Interviewer: The target is nuclear transport factor 2: MGDKPIWEQIGSSFVQHYYQLFDTDRTQLGAIYIDASCLTWEGQQFQGKAAIVEKLSSLPFQKIQHSITAQDHQPTPDSCILSMVVGQLKADEDPIMGFHQMFLLKNINDAWVCTNDMFRLALHNFG

The starting nanobody is: QVQLVESGGGVVQPGRSLRLSCAASGFTFTGGIMGWYRQAPGKQRELVASISMSGGDTNYADSVKGRFTISRDNSKNTMYLQMNSLKPEDTAVYYCAKLGYVDNILYWYWGQGTQVTVSS

The two are predicted to dock like this:
């Protein structure tokens, strides 16, 4: 739609791939994290690639589908990309739930990796 | 084997035009952002222009806006940079770059570069 900044194009490419891979085989997501990466999942922190993949692999559902409603991307002063996603997901036969997720993307040796990842469900705060 | 091959560089006088081409091959995913970067002697590589998969979203460095036009032909897997009103400051090695996936990792891939020299 005209002139889009490169960080928006990179961020949206990453986000599209992330959920496609998450929904098809989330055990392969380890490739996008590094040992310095941190995931906060519903307020619990997981440090490093191994802990992050273990958490994602252990999530209690067989099937999941994410649908992105909106996404925003910003460059950082140190050339990373901040990406925020708002959307909905359906896990197994559960009701559709809203979610928010934020990624910090860093280019290391030409590869775009995620160094920070924060996820929350948007259903309610009593949980 | 993924490959990006640039062509169209050369030596021209100020005020003239050149058109660069970048042919991509070997990518299993044919979409993704492509762009042109340049590196002058003693300087860091800088983004000149980028273009989305559809061709609808472009971005230009301020120093080339209004003079350079990026385009792509997805049927030929080729990207172009039309460089008009060339200035000595545009002298650099121009590199084609493509965003792509290997083993679920998003990478920038680079060509070998083509020299553009603008001098009287």
């Amino acid at each position: 739609m005209g002139d889009k900044p490169i960080w928006e194009q990179i961020g949206s490419s990453f986000v599209q791939h992330y959920y496609q891979l998450f929904d098809t085989d989330r055990t392969q997501l380890g490739a996008i994290y590094i040992d310095a990466s941190c995931l906060t999942w519903e307020g619990q922190q997981f440090q490093g690639k191994a802990a992050i993949v273990e958490k994602l692999s252990s999530l209690p559902f067989q099937k999941i589908q994410h649908s992105i409603t909106a996404q925003d991307h910003q460059p950082t002063p140190d050339s990373c990309i901040l990406s925020m996603v708002v959307g909905q997901l359906k896990a197994d036969e559960d009701p559709i739930m809203g979610f928010h997720q934020m990624f910090l993307l860093k280019n290391i040796n030409d590869a775009w990796v995620c160094t920070n990842d924060m996820f929350r469900l948007a259903l309610h705060n009593f949980g | 084997q993924v490959q990006l091959v640039e062509s169209g560089g050369g030596v021209v006088q100020p005020g003239r035009s050149l058109r660069l081409s970048c042919a991509a091959s070997g990518f299993t995913f044919t979409g993704g952002i492509m762009g042109w970067y340049r590196q002058a002697p003693g300087k860091q590589r800088e983004l000149v222009a980028s273009i989305s998969m559809s061709g609808g979203d472009t971005n230009y460095a301020d120093s080339v806006k209004g003079r350079f036009t990026i385009s792509r032909d997805n049927s030929k897997n080729t990207m172009y940079l039309q460089m008009n009103s060339l200035k000595p400051e545009d002298t650099a090695v121009y590199y084609c770059a493509k965003l792509g996936y290997v083993d679920n990792i998003l990478y920038w891939y680079w060509g070998q570069g083509t020299q553009v020299t603008v001098s009287s």

Designer: Every structure and binding effect here is predicted from modelled interfaces, not measured.

Interviewer: Numbering each chain sequentially, is binding worse or better with L99I?

Designer: Far worse, by prediction. Leu99 in the binder's CDR3 rests against target Ile10, and with isoleucine no reliable binding pose emerges. Both are hydrophobic, so where the side chain branches probably matters.

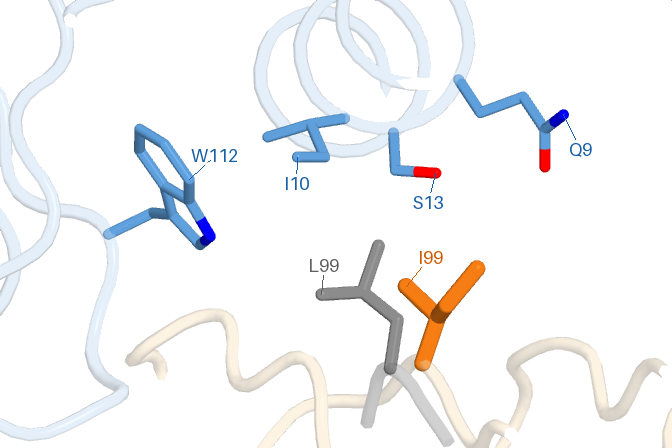
L99I near target Ile10 and Trp112, with the old side chain gray, the new one orange and target residues blue. Only one of the repeated predictions is pictured each time, with dashes for its possible hydrogen bonds; some don't hold up in repeat predictions, and the text doesn't count them.

Interviewer: Does Y107R weaken or strengthen binding?

Designer: It strengthens predicted binding, and this variant becomes the parent. In CDR3, Tyr107 touches only target Ala111. Arginine keeps that contact, lies against target Asp110 and hydrogen-bonds to the backbone of Asn109. A long, positive hydrogen-bond donor seems to suit this acidic loop.

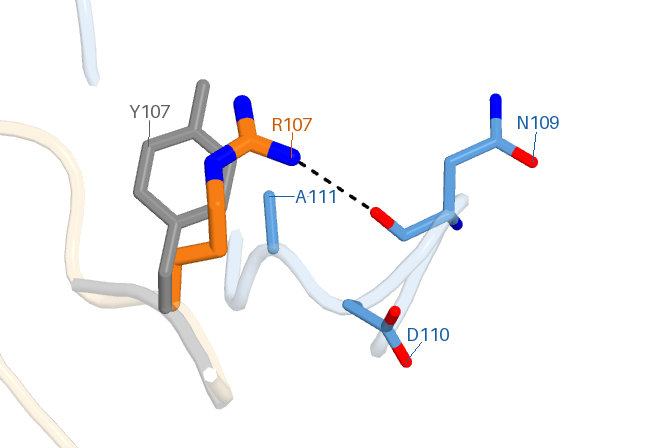
Y107R beside target Asn109, Asp110 and Ala111.

Interviewer: N59R: good idea or bad idea for binding?

Designer: Bad idea; predicted binding drops sharply. Asn59 in CDR2 sits against target Lys4 and Pro5, while the arginine variant cannot be placed with confidence. Extra bulk and a positive charge beside that lysine may both hurt.

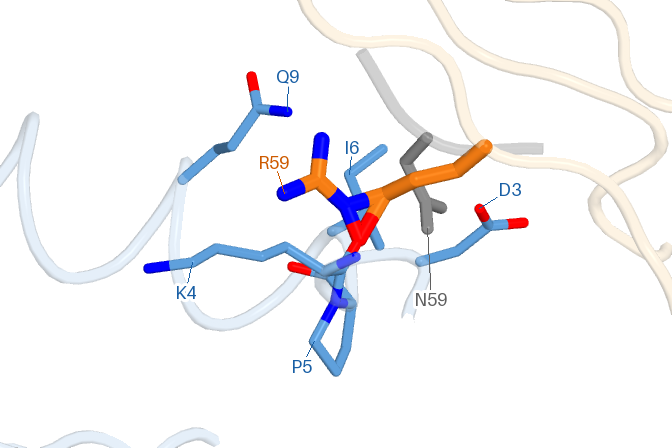
N59R beside target Lys4 and Pro5.

Interviewer: How does G31N compare with the parent?

Designer: It probably matches the parent, which stays. Gly31 in CDR1 has no stable target contact, and asparagine only grazes target Gln16, apparently too lightly to matter. Binder Asn104 also loses its contact with target His17.

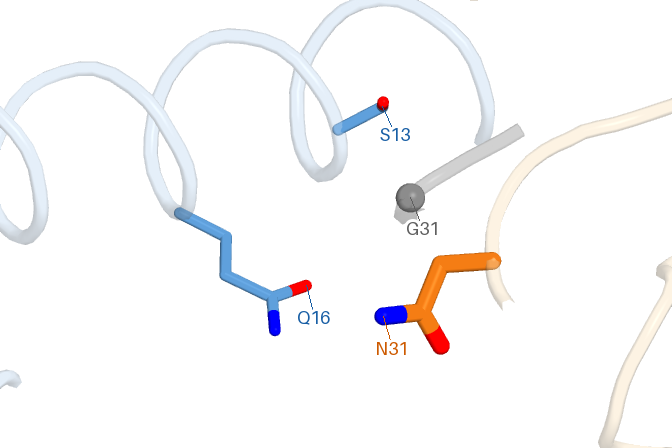
G31N near target Ser13 and Gln16.

Interviewer: Is binding worse or better with R107K?

Designer: Worse, in the prediction. Lysine still lies against target Asp110 and Ala111 but lacks arginine's bond to the Asn109 backbone, suggesting that charge alone is not enough. Binder Asn104 loses target His17 again, though that carries no evident cost with G31N.

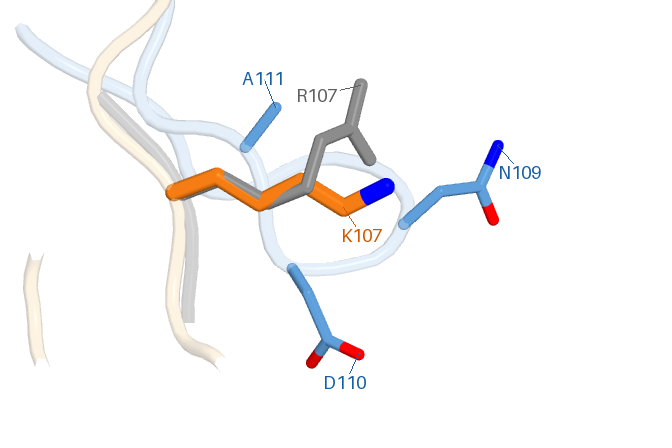
R107K beside target Asn109, Asp110 and Ala111.

Interviewer: Does I105V weaken or strengthen binding?

Designer: Neither; predicted binding is steady, and the parent keeps isoleucine. Both side chains at this CDR3 position reach target Ala31 and Ala111, so the extra carbon looks dispensable. Binder Asn104 parts from target His17 here too.

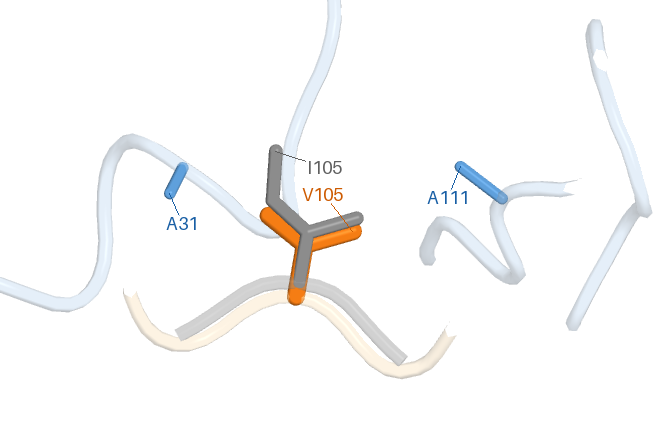
I105V beside target Ala31 and Ala111.

Interviewer: Is I105W a good idea or a bad one?

Designer: A bad one; expected affinity falls steeply. Where isoleucine fits against target Ala31 and Ala111, tryptophan leaves no convincing pose. Since valine is tolerated, the large ring is probably too bulky.

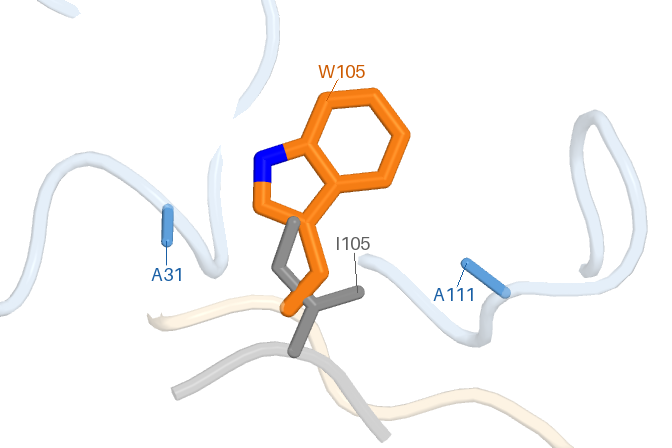
I105W beside target Ala31 and Ala111.

Interviewer: Evaluate W108H against the parent.

Designer: It probably performs about equally, so tryptophan stays. Both residues at this CDR3 position touch target Asp110 and pair with its backbone. Histidine trades packing against target Ile10 for a hydrogen bond to Trp112, while other CDR3 contacts shift. The preserved backbone pairing may explain the tolerance.

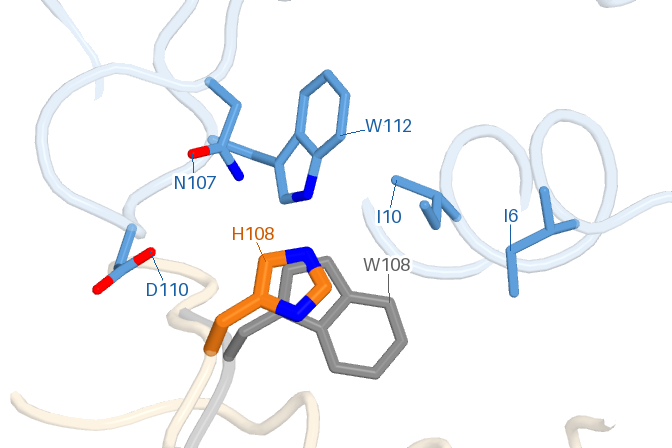
W108H among target Ile10, Asp110 and Trp112.

Interviewer: Is binding worse or better with S52E?

Designer: Far better, by prediction, and the mutation joins Y107R in the parent. Ser52 in CDR2 only brushes target Gln9. Glutamate reaches target Lys4 and Gln9, forming a salt bridge with the lysine and a hydrogen bond to Ser12. Among other shifts, binder Asp57 gains a backbone hydrogen bond with target Gln9. Length and negative charge both plausibly help.

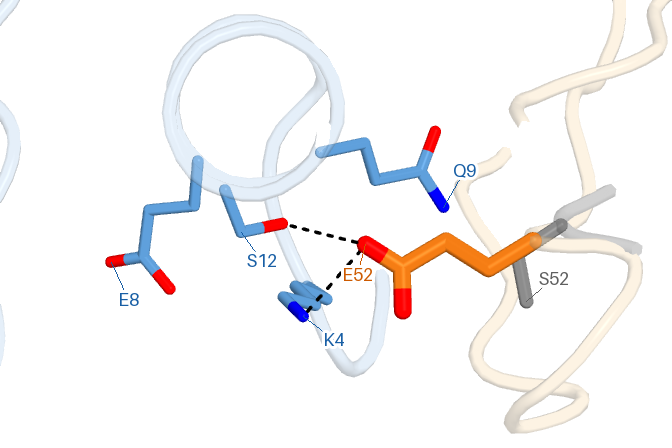
S52E among target Lys4, Gln9 and Ser12.

Interviewer: Does G55S weaken or strengthen binding?

Designer: Neither; modelled binding holds, and the parent is unchanged. This CDR2 position makes no lasting target contact as either glycine or serine.

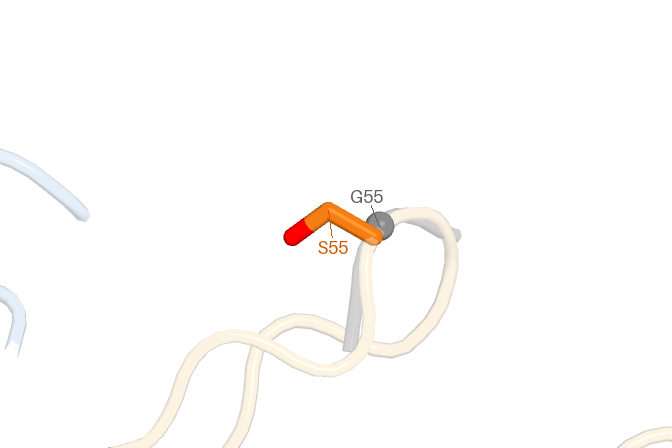
G55S, with no target residue close enough to draw.

Interviewer: T58Q: good idea or bad idea?

Designer: Bad idea; computed binding drops a long way. Thr58 in CDR2 pairs backbone to backbone with target Asp3 and Lys4, whereas glutamine pairs with Gly2 and Lys4. Several other contacts change, including loss of the salt bridge from binder Asp57 to target Lys4. Threonine's branched side chain may hold this stretch in a more useful shape.

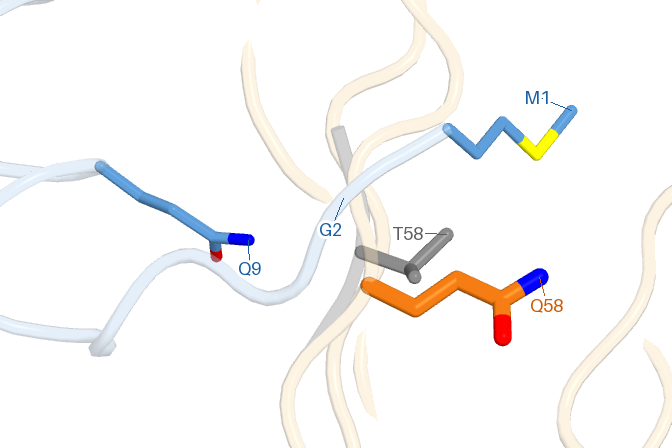
T58Q near target Met1, Gly2 and Gln9.

Interviewer: How does E52W fare against the parent?

Designer: It probably underperforms by a wide margin. Tryptophan leans on target Ser12 but gives up glutamate's hydrogen bond there, its contact with Gln9 and its salt bridge to Lys4. Binder Asp57 also loses its bond with target Gln9. Bulk apparently cannot replace that polar network.

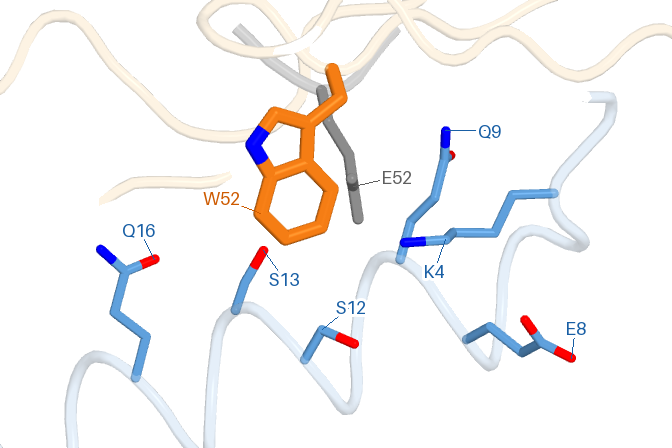
E52W among target Lys4, Gln9 and Ser12.

Interviewer: Is binding worse or better with I51T?

Designer: Much worse, as modelled. Either residue at this CDR2 position hardly reaches target Gln9, so direct contacts don't explain it. Isoleucine may support the loop from within: with threonine, contacts shift elsewhere, and binder Asp57 and Asn104 lose backbone hydrogen bonds with target Gln9 and His17, respectively.

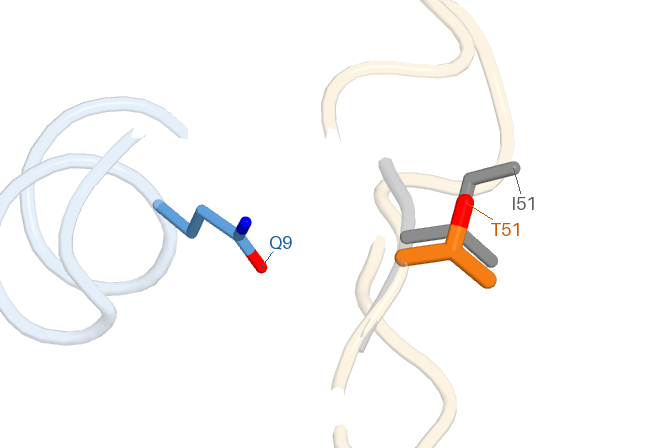
I51T near target Gln9.

Interviewer: Does N59I weaken or strengthen binding?

Designer: It greatly weakens predicted binding. Isoleucine keeps asparagine's contacts with target Lys4 and Pro5 and adds Ile6 and Gln9. However, binder Glu52 loses its packing against target Lys4 and Gln9 and its bond to Ser12. The added contacts may come at a valuable neighbor's expense.

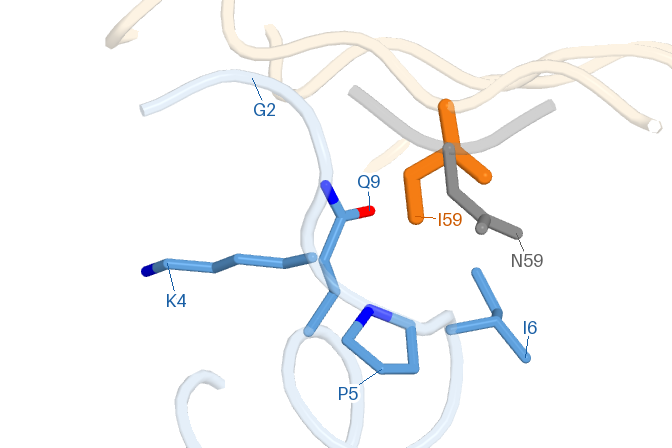
N59I among target Lys4, Pro5, Ile6 and Gln9.

Interviewer: And N59M, good idea or bad?

Designer: Bad; expected affinity falls sharply. Methionine touches target Lys4 and Pro5 just as asparagine does, though binder Asp57 loses its bond with target Gln9. The contacts explain little, but with arginine and isoleucine also faring badly, this site seems to prefer something small and polar.

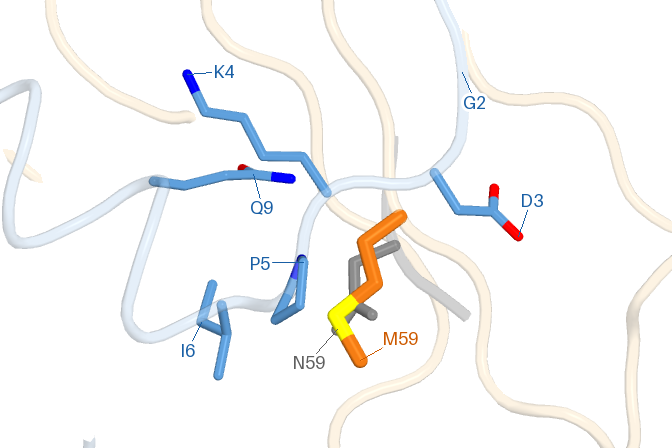
N59M beside target Lys4, Pro5 and Gln9.

Interviewer: Evaluate R107E against the parent.

Designer: It probably falls far short. In this parent, arginine lies against target Asp110 and Ala111. Glutamate keeps only the alanine contact, which binder Ile105 loses. Repulsion from target Asp110 is a likely cause, consistent with lysine's milder penalty.

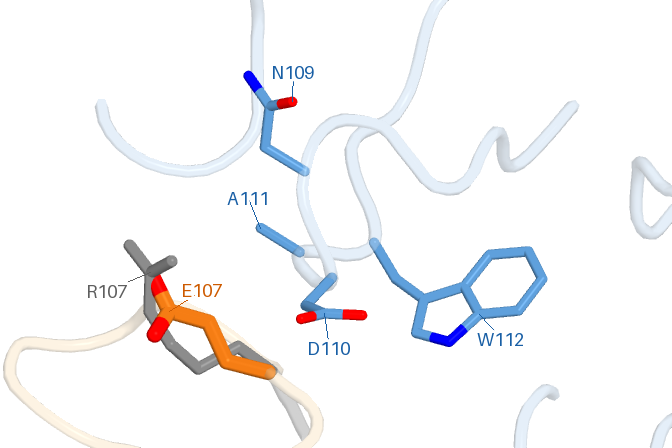
R107E beside target Asp110 and Ala111.

Interviewer: Is binding worse or better with Y101V?

Designer: Better, by prediction, so it is carried forward. Valine in CDR3 rests on target His17 as tyrosine does, suggesting the ring is unnecessary. The contacts don't explain the gain: elsewhere, binder Glu52 loses its bond to target Ser12, and binder Ile105 its contact with target Ala111.

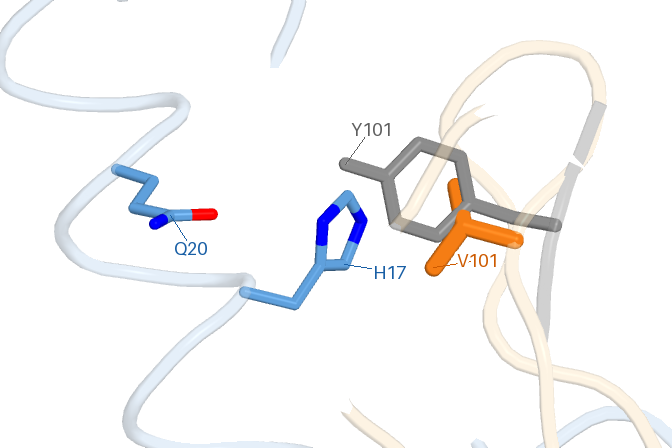
Y101V near target His17 and Gln20.

Interviewer: Which design is best overall?

Designer: The one combining S52E, Y101V and Y107R. It has a confidently modelled interface and is predicted to bind far better than the start: QVQLVESGGGVVQPGRSLRLSCAASGFTFTGGIMGWYRQAPGKQRELVASIEMSGGDTNYADSVKGRFTISRDNSKNTMYLQMNSLKPEDTAVYYCAKLGVVDNILRWYWGQGTQVTVSS

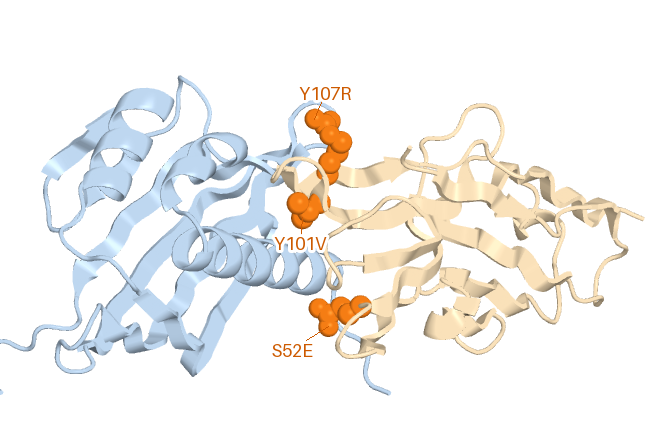
The final complex, with the target pale blue, the binder pale orange and side chains that differ from the start as orange spheres.

Interviewer: What does this target want from a binder?

Designer: The predictions favor complementary charge at two sites: binder Glu52 and Asp57 around target Lys4, and binder Arg107 beside target Asp110. Between them, binder Ile33, Leu99, Leu106 and Trp108 cover the target helix around Ile10 and Phe14, with a compact binder Val101 against target His17. Binder Thr58, Leu106 and Trp108 add backbone pairing with target Lys4, Trp112 and Asp110, respectively.

They also favor keeping the binder's Ile51, Thr58, Asn59 and Leu99, with a modest aliphatic side chain at 105. Binder positions 31, 55 and 108 tolerate the mutations tried. They disfavor tryptophan at 52 or 105, larger or more hydrophobic residues at 59, and lysine or especially glutamate in place of Arg107.